Mutations in a minibinder against a DUF305 domain-containing protein

The target was a DUF305 domain-containing protein from a viral metagenome.

Target sequence: MTNDVTNIRNSLGKLYISTIMAFLMGIVEVMMHDFYSGVLSLQYYIPLFVILGTLYYLYKKQYKVNDKEYLNEMIEHHSMALLTSDEILKKTKDDNMILLADSIIKGQQKEISIMKQMVQNMS

Starting binder sequence: SEAARAHGRHYGSVLRASVRSLLNLIEAAVREGADPEVIDILAEPARYGIDVSRREAEPDERPPVEALARRLERILAQ

Here is the predicted structure of the unmutated complex.
């Protein structure tokens, strides 16, 4: 009984993902065929993308981006900016660039610290 | 041209297969008792895909398109 209920819900979830994949595969198929043929078949891209967009919108509406996921994404982006700023500090001799990169590093390190604390408090 | 016609038949086949997958999803959602609003949201893109399929179909491709249309109506009538 429990296994049957779990299988039913898994089947619906699998059908939803399978449907999204079907539209993605349809787009790839049209793109590949158009590439070989040197044409652009807009009349088929439009419905495939519109339907895929509707499916994605409904999926996203049911699965909100939670605060933790937002914070983790922002931590990653800020960390990449720190790496880029560290690299320019190694190469630049421009005083204005040094001041800017230092300011970016300090500001984003502070924001990362805050965001990591917020993520840590989410349990 | 023959090449253009062959492209159209292949792409029509791709779209019909994709719509069929969407109809499978709608049918399962109805069977599971999903919110009627969710069913309506899913049904609109299905109608759109069928309308495009109908517009692009060669005469011998129209029966499969109309079968999809009838299937959608049966699903929604449940």

All structures and outcomes described here were computed rather than measured, and may not reflect real binding.

The first trial made N24F in the binder's first helix, where Asn24 only grazed the target's Leu15. With this mutation, the complex was predicted to be about as stable as before. Phe24 settled against that leucine, while the binder's His7 stopped packing against the target's Ser37. The added hydrophobic contact apparently brought no net benefit, and the starting design remained the current lead.

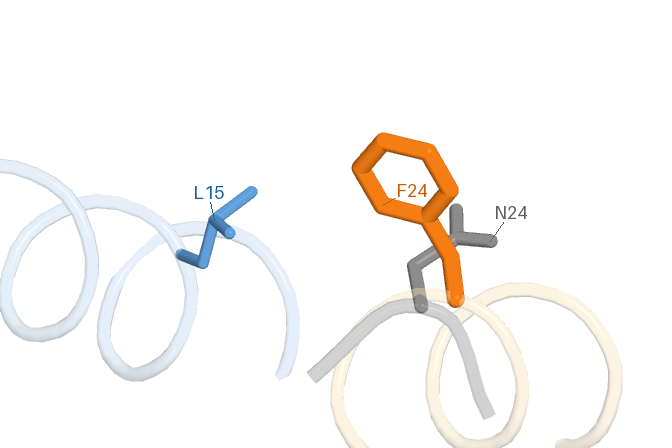
N24F beside the target's Leu15, with the old side chain gray, the new one orange and target residues blue. Only one of the repeated predictions is pictured each time, with dashes for its possible hydrogen bonds; only those that persist from model to model count as bonds in the text.

L15A shortened the binder's own Leu15, which lay in the first helix against the target's Tyr44 and Leu48. It yielded a binder expected to grip far less firmly than the current lead. The variant could not be placed reliably on the target. Alanine probably left a gap where leucine had filled the space between hydrophobic side chains.

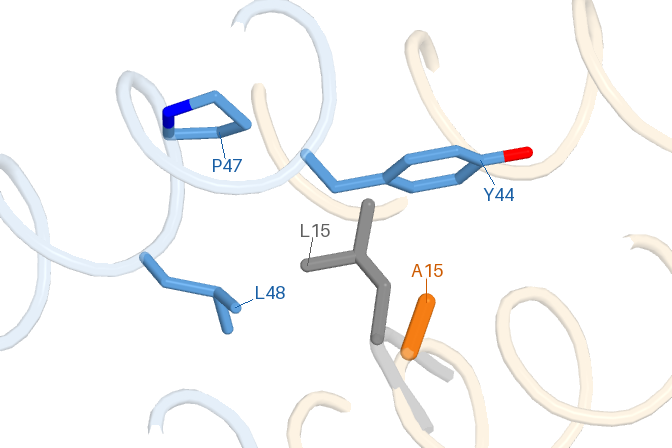
L15A with the target's Tyr44, Pro47 and Leu48.

L22Y enlarged a residue two turns further along, where the binder's Leu22 met the target's Thr19 and Phe23. The mutation was expected to lower affinity sharply. No dependable binding mode emerged, but a rigid ring ending in a hydroxyl may be too bulky and polar for a site that accommodates leucine.

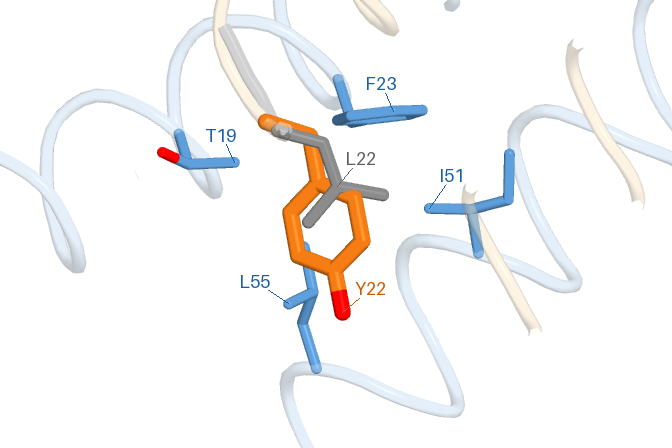
L22Y laid onto the earlier design's pose, with the target's Thr19, Phe23, Ile51 and Leu55.

H10F replaced the binder's His10, a first-helix residue that rested against the target's Glu29 and His33 and hydrogen-bonded to the glutamate. Once it was introduced, the design became a weaker binder in the prediction. Its placement was uncertain. Phenylalanine keeps a ring but cannot donate a hydrogen bond to a carboxylate, which plausibly accounts for the loss.

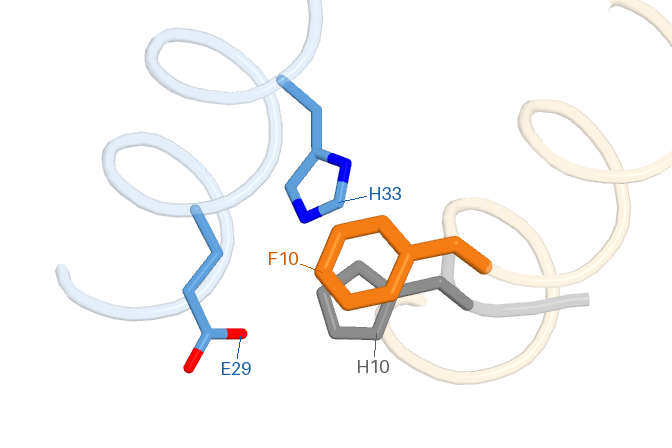
H10F with the target's Glu29 and His33.

In the binder's second helix, Y48V replaced a tyrosine lying across the target's Pro47 and Val50. The modelled complex was much looser than with the current lead. Its contacts could not be assigned with confidence. Valine is hydrophobic, but probably too short to cover the same surface.

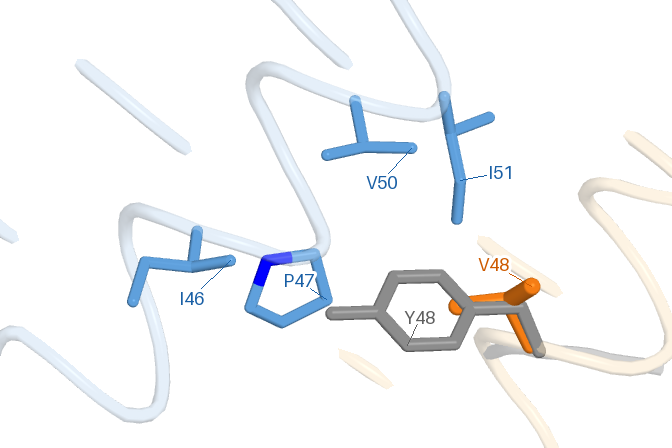
Y48V laid onto the earlier design's pose, with the target's Ile46, Pro47, Val50 and Ile51.

Y48E put a negative charge in place of the same ring over the target's Pro47 and Val50. The predicted change in binding was a decrease. Again the arrangement of the complex was unresolved, though a carboxylate would be a poor partner for this nonpolar patch.

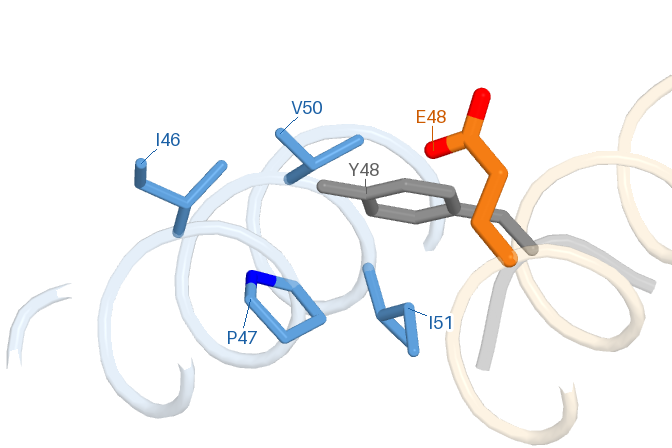
Y48E with the target's Ile46, Pro47, Val50 and Ile51.

Y48T offered that patch a small polar side chain instead of tyrosine. With threonine there, the complex was expected to be far less stable. It gave no trustworthy geometry either. Threonine and valine are both short and branched at the beta carbon, so poor reach and low helix propensity may explain why they fared worse than glutamate.

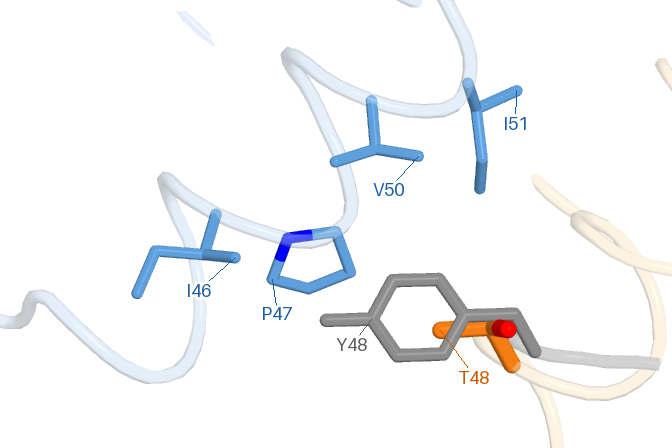
Y48T with the target's Ile46, Pro47, Val50 and Ile51.

S18Q lengthened the binder's Ser18, which sat midway along the first helix, touching the target's Phe23 and hydrogen-bonding to the backbone of its Ala22. The resulting binder was predicted to hold the target less firmly. Its position was poorly defined, but the helices may approach too closely here to admit glutamine.

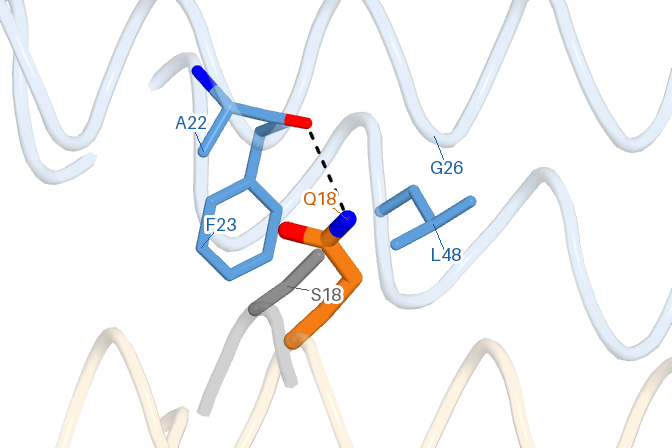
S18Q with the target's Ala22, Phe23, Gly26 and Leu48.

H7S changed the binder's His7, early in the first helix, which leaned on the target's Ser37 and hydrogen-bonded to it. The mutation was expected to leave affinity essentially intact. Ser7 bonded to the target's His33 instead, and the binder's Tyr11 lost its packing against the target's Asp34. One polar contact seems to have stood in for another, and the mutation was not kept.

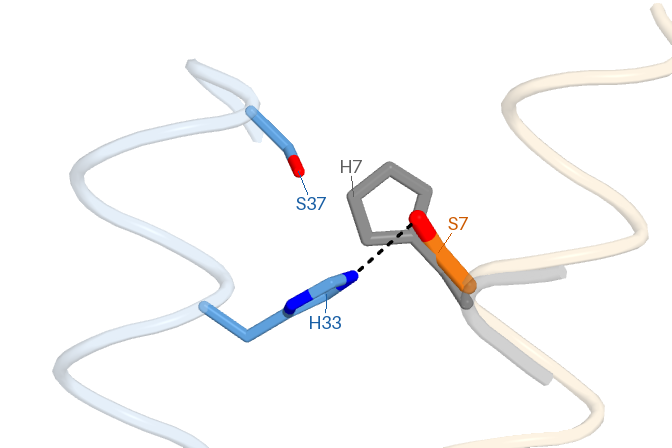
H7S with the target's His33 and Ser37.

At the other end of that helix, E32Q removed the charge from the binder's Glu32, which rested on the target's Ile8. Once it was introduced, the modelled binding was neither tighter nor weaker. Gln32 kept that contact and added a hydrogen bond to the target's Ser11. At the edge of an interface, such a bond may do little more than replace one to water. The starting design stayed in place.

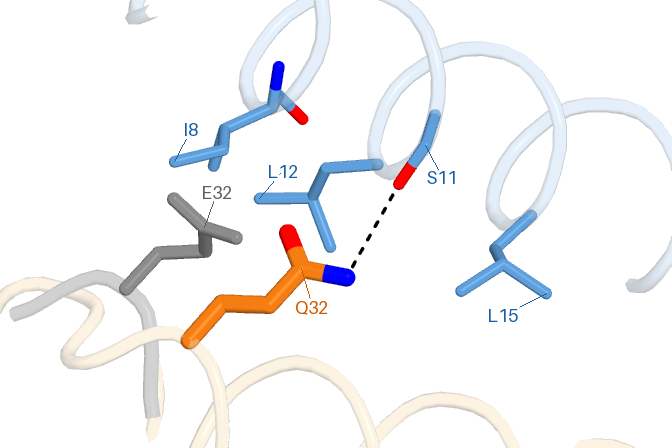
E32Q with the target's Ile8, Ser11, Leu12 and Leu15.

H7Q returned to the binder histidine that packed and hydrogen-bonded against the target's Ser37. The predicted complex was tighter than with the current lead, and the mutation was carried forward. Gln7 bonded both to Ser37 and to the backbone of the target's His33, while the binder's Tyr11 gained a bond to the backbone of the target's Val30. The flexible amide probably bridged partners that neither histidine nor serine had bonded together.

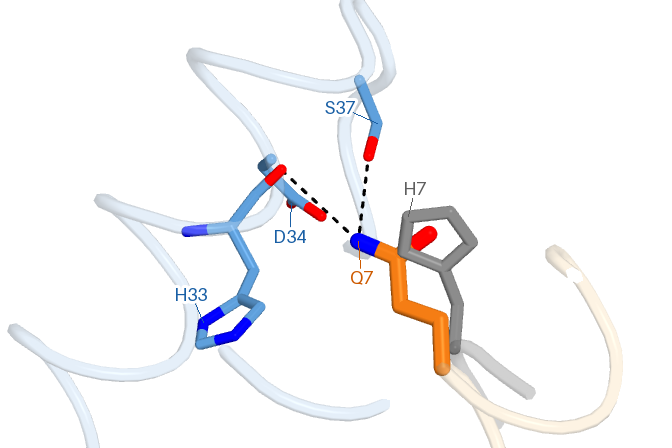
H7Q with the target's His33, Asp34 and Ser37.

A29S added a hydroxyl to the binder's Ala29, a first-helix residue that just brushed the target's Leu12. The computed change in binding was an increase, making H7Q/A29S the current lead. Ser29 remained in marginal contact, and the binder's Leu22 lost its packing against the target's Thr19. These contacts do not explain the gain.

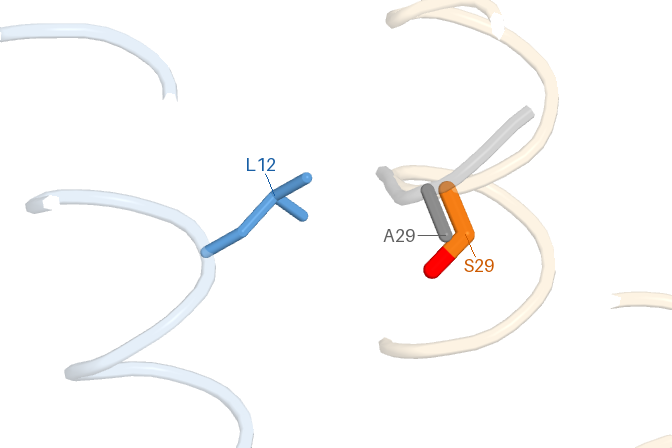
A29S with the target's Leu12.

Y11M replaced the binder's Tyr11, which nestled among the target's Val30, His33, Asp34, Ser41 and Tyr44, hydrogen-bonding to the Asp34 side chain and the backbones of Val30 and Asp34. With methionine there, the complex was predicted to be less stable. Met11 retained packing against Val30, His33 and Tyr44 but made no hydrogen bonds. The binder's Gln7 and Val14 gained packing against the target's His33 and Glu29, respectively. A flexible chain may fit this site less snugly than a ring.

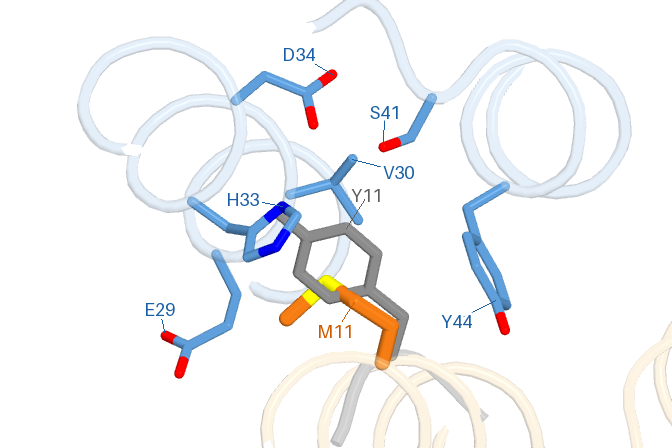
Y11M with the target's Glu29, Val30, His33, Asp34, Ser41 and Tyr44.

I41T made a second-helix residue smaller and more polar where the binder's Ile41 met the target's Leu58. It yielded a binder expected to grip about as firmly as the current lead, and was not retained. Thr41 still reached the leucine, suggesting that a smaller branched side chain was enough.

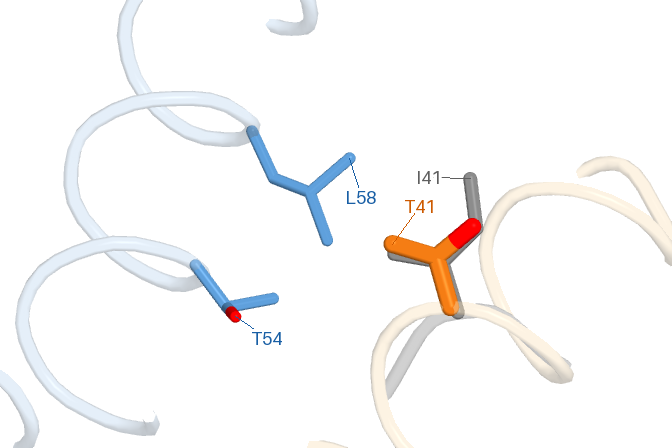
I41T with the target's Thr54 and Leu58.

V19I added a carbon to the binder's Val19, a first-helix residue at the fringe of the target's Phe23. The mutation was expected to raise affinity, and it joined H7Q/A29S in the current lead. Ile19 still only skimmed the ring, so the contacts offer no clear explanation, although isoleucine generally suits a helix better than valine.

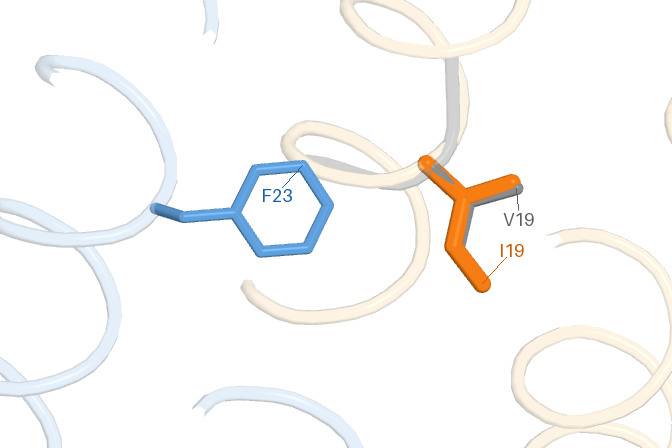
V19I with the target's Phe23.

E32V put a hydrophobic residue where the binder's Glu32 lay against the target's Ile8. Once it was introduced, the design was predicted to bind neither more tightly nor more weakly, and the current lead stood. Val32 kept the same contact. Together with the glutamine result, this suggests that charge mattered little here.

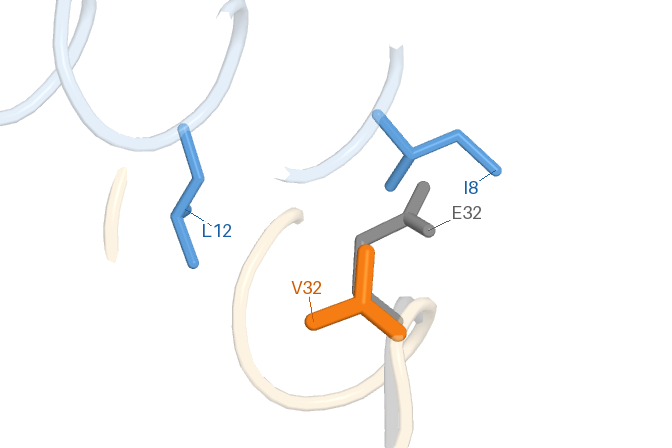
E32V with the target's Ile8 and Leu12.

V52P placed proline in the binder's second helix, where Val52 touched the target's Pro47. The modelled complex was far looser than with the current lead. Pro52 made no consistent contact with the target, and changes spread to the first helix. The binder's Gln7 traded its bond to the backbone of the target's His33 for packing, and its Tyr11 gained a bond to that histidine. The target's Glu29 packed against the binder's Val14 rather than its His10, and the binder's Leu22 lost the target's Ile51. Proline lacks a backbone amide hydrogen and probably distorted the helix, shifting the whole fit.

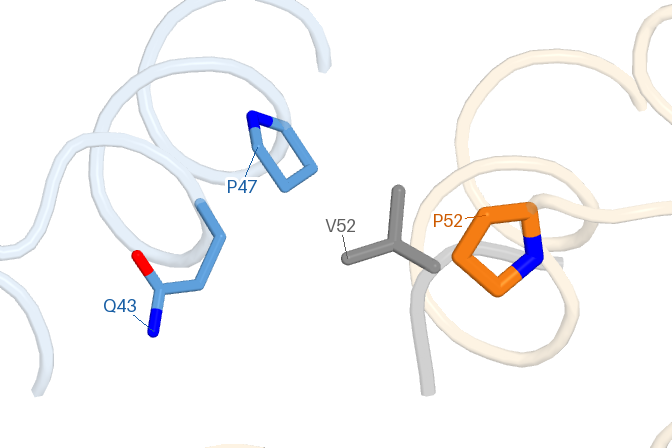
V52P with the target's Gln43 and Pro47.

Y11P put proline in place of the binder tyrosine that hydrogen-bonded to the target's Val30 and Asp34 and also touched its His33, Ser41 and Tyr44. The predicted change in binding was essentially none, and the mutation was not kept. Pro11 packed against all of these but Asp34, and the binder's Val14 gained contact with the target's Glu29 and Val30. The tyrosine's hydrogen bonds vanished, as did those from the binder's Gln7 and Gly8. Compact packing may have compensated, including the Ser41 contact that methionine lost, but the contacts do not fully explain this tolerance.

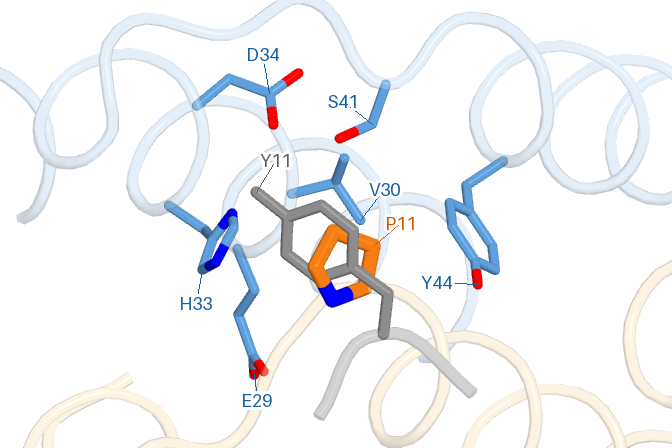
Y11P with the target's Glu29, Val30, His33, Asp34, Ser41 and Tyr44.

The best design overall carried H7Q/V19I/A29S and was predicted to bind far better than the starting design, with a confidently modelled interface.

Final binder sequence: SEAARAQGRHYGSVLRASIRSLLNLIEASVREGADPEVIDILAEPARYGIDVSRREAEPDERPPVEALARRLERILAQ

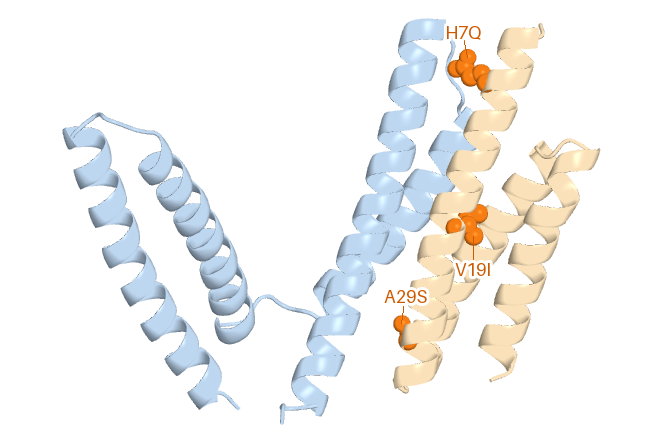
The whole final complex, with the target pale blue, the binder pale orange and the side chains of H7Q/V19I/A29S as orange spheres.

Against this target, the predictions favor a closely fitted hydrophobic core: the binder's Leu15 against the target's Tyr44 and Leu48, its Leu22 against the target's Phe23 and Ile51, and its Tyr48 across the target's Ile46, Pro47 and Val50. A small serine suits binder position 18. Along the target's stretch from Glu29 to Ser37, they favor hydrogen-bonding side chains at binder positions 7 and 10, glutamine and histidine respectively, with tyrosine at 11, where proline was tolerated and methionine cost predicted affinity. They also favor the binder's Ile19 and Ser29, for reasons the contacts leave open, while its positions 32 and 41 accepted the substitutions tried. In the binder, they argue against shrinking Leu15, enlarging Ser18 or Leu22, making His10 nonpolar, replacing Tyr48 with a short or acidic side chain, and putting proline at position 52.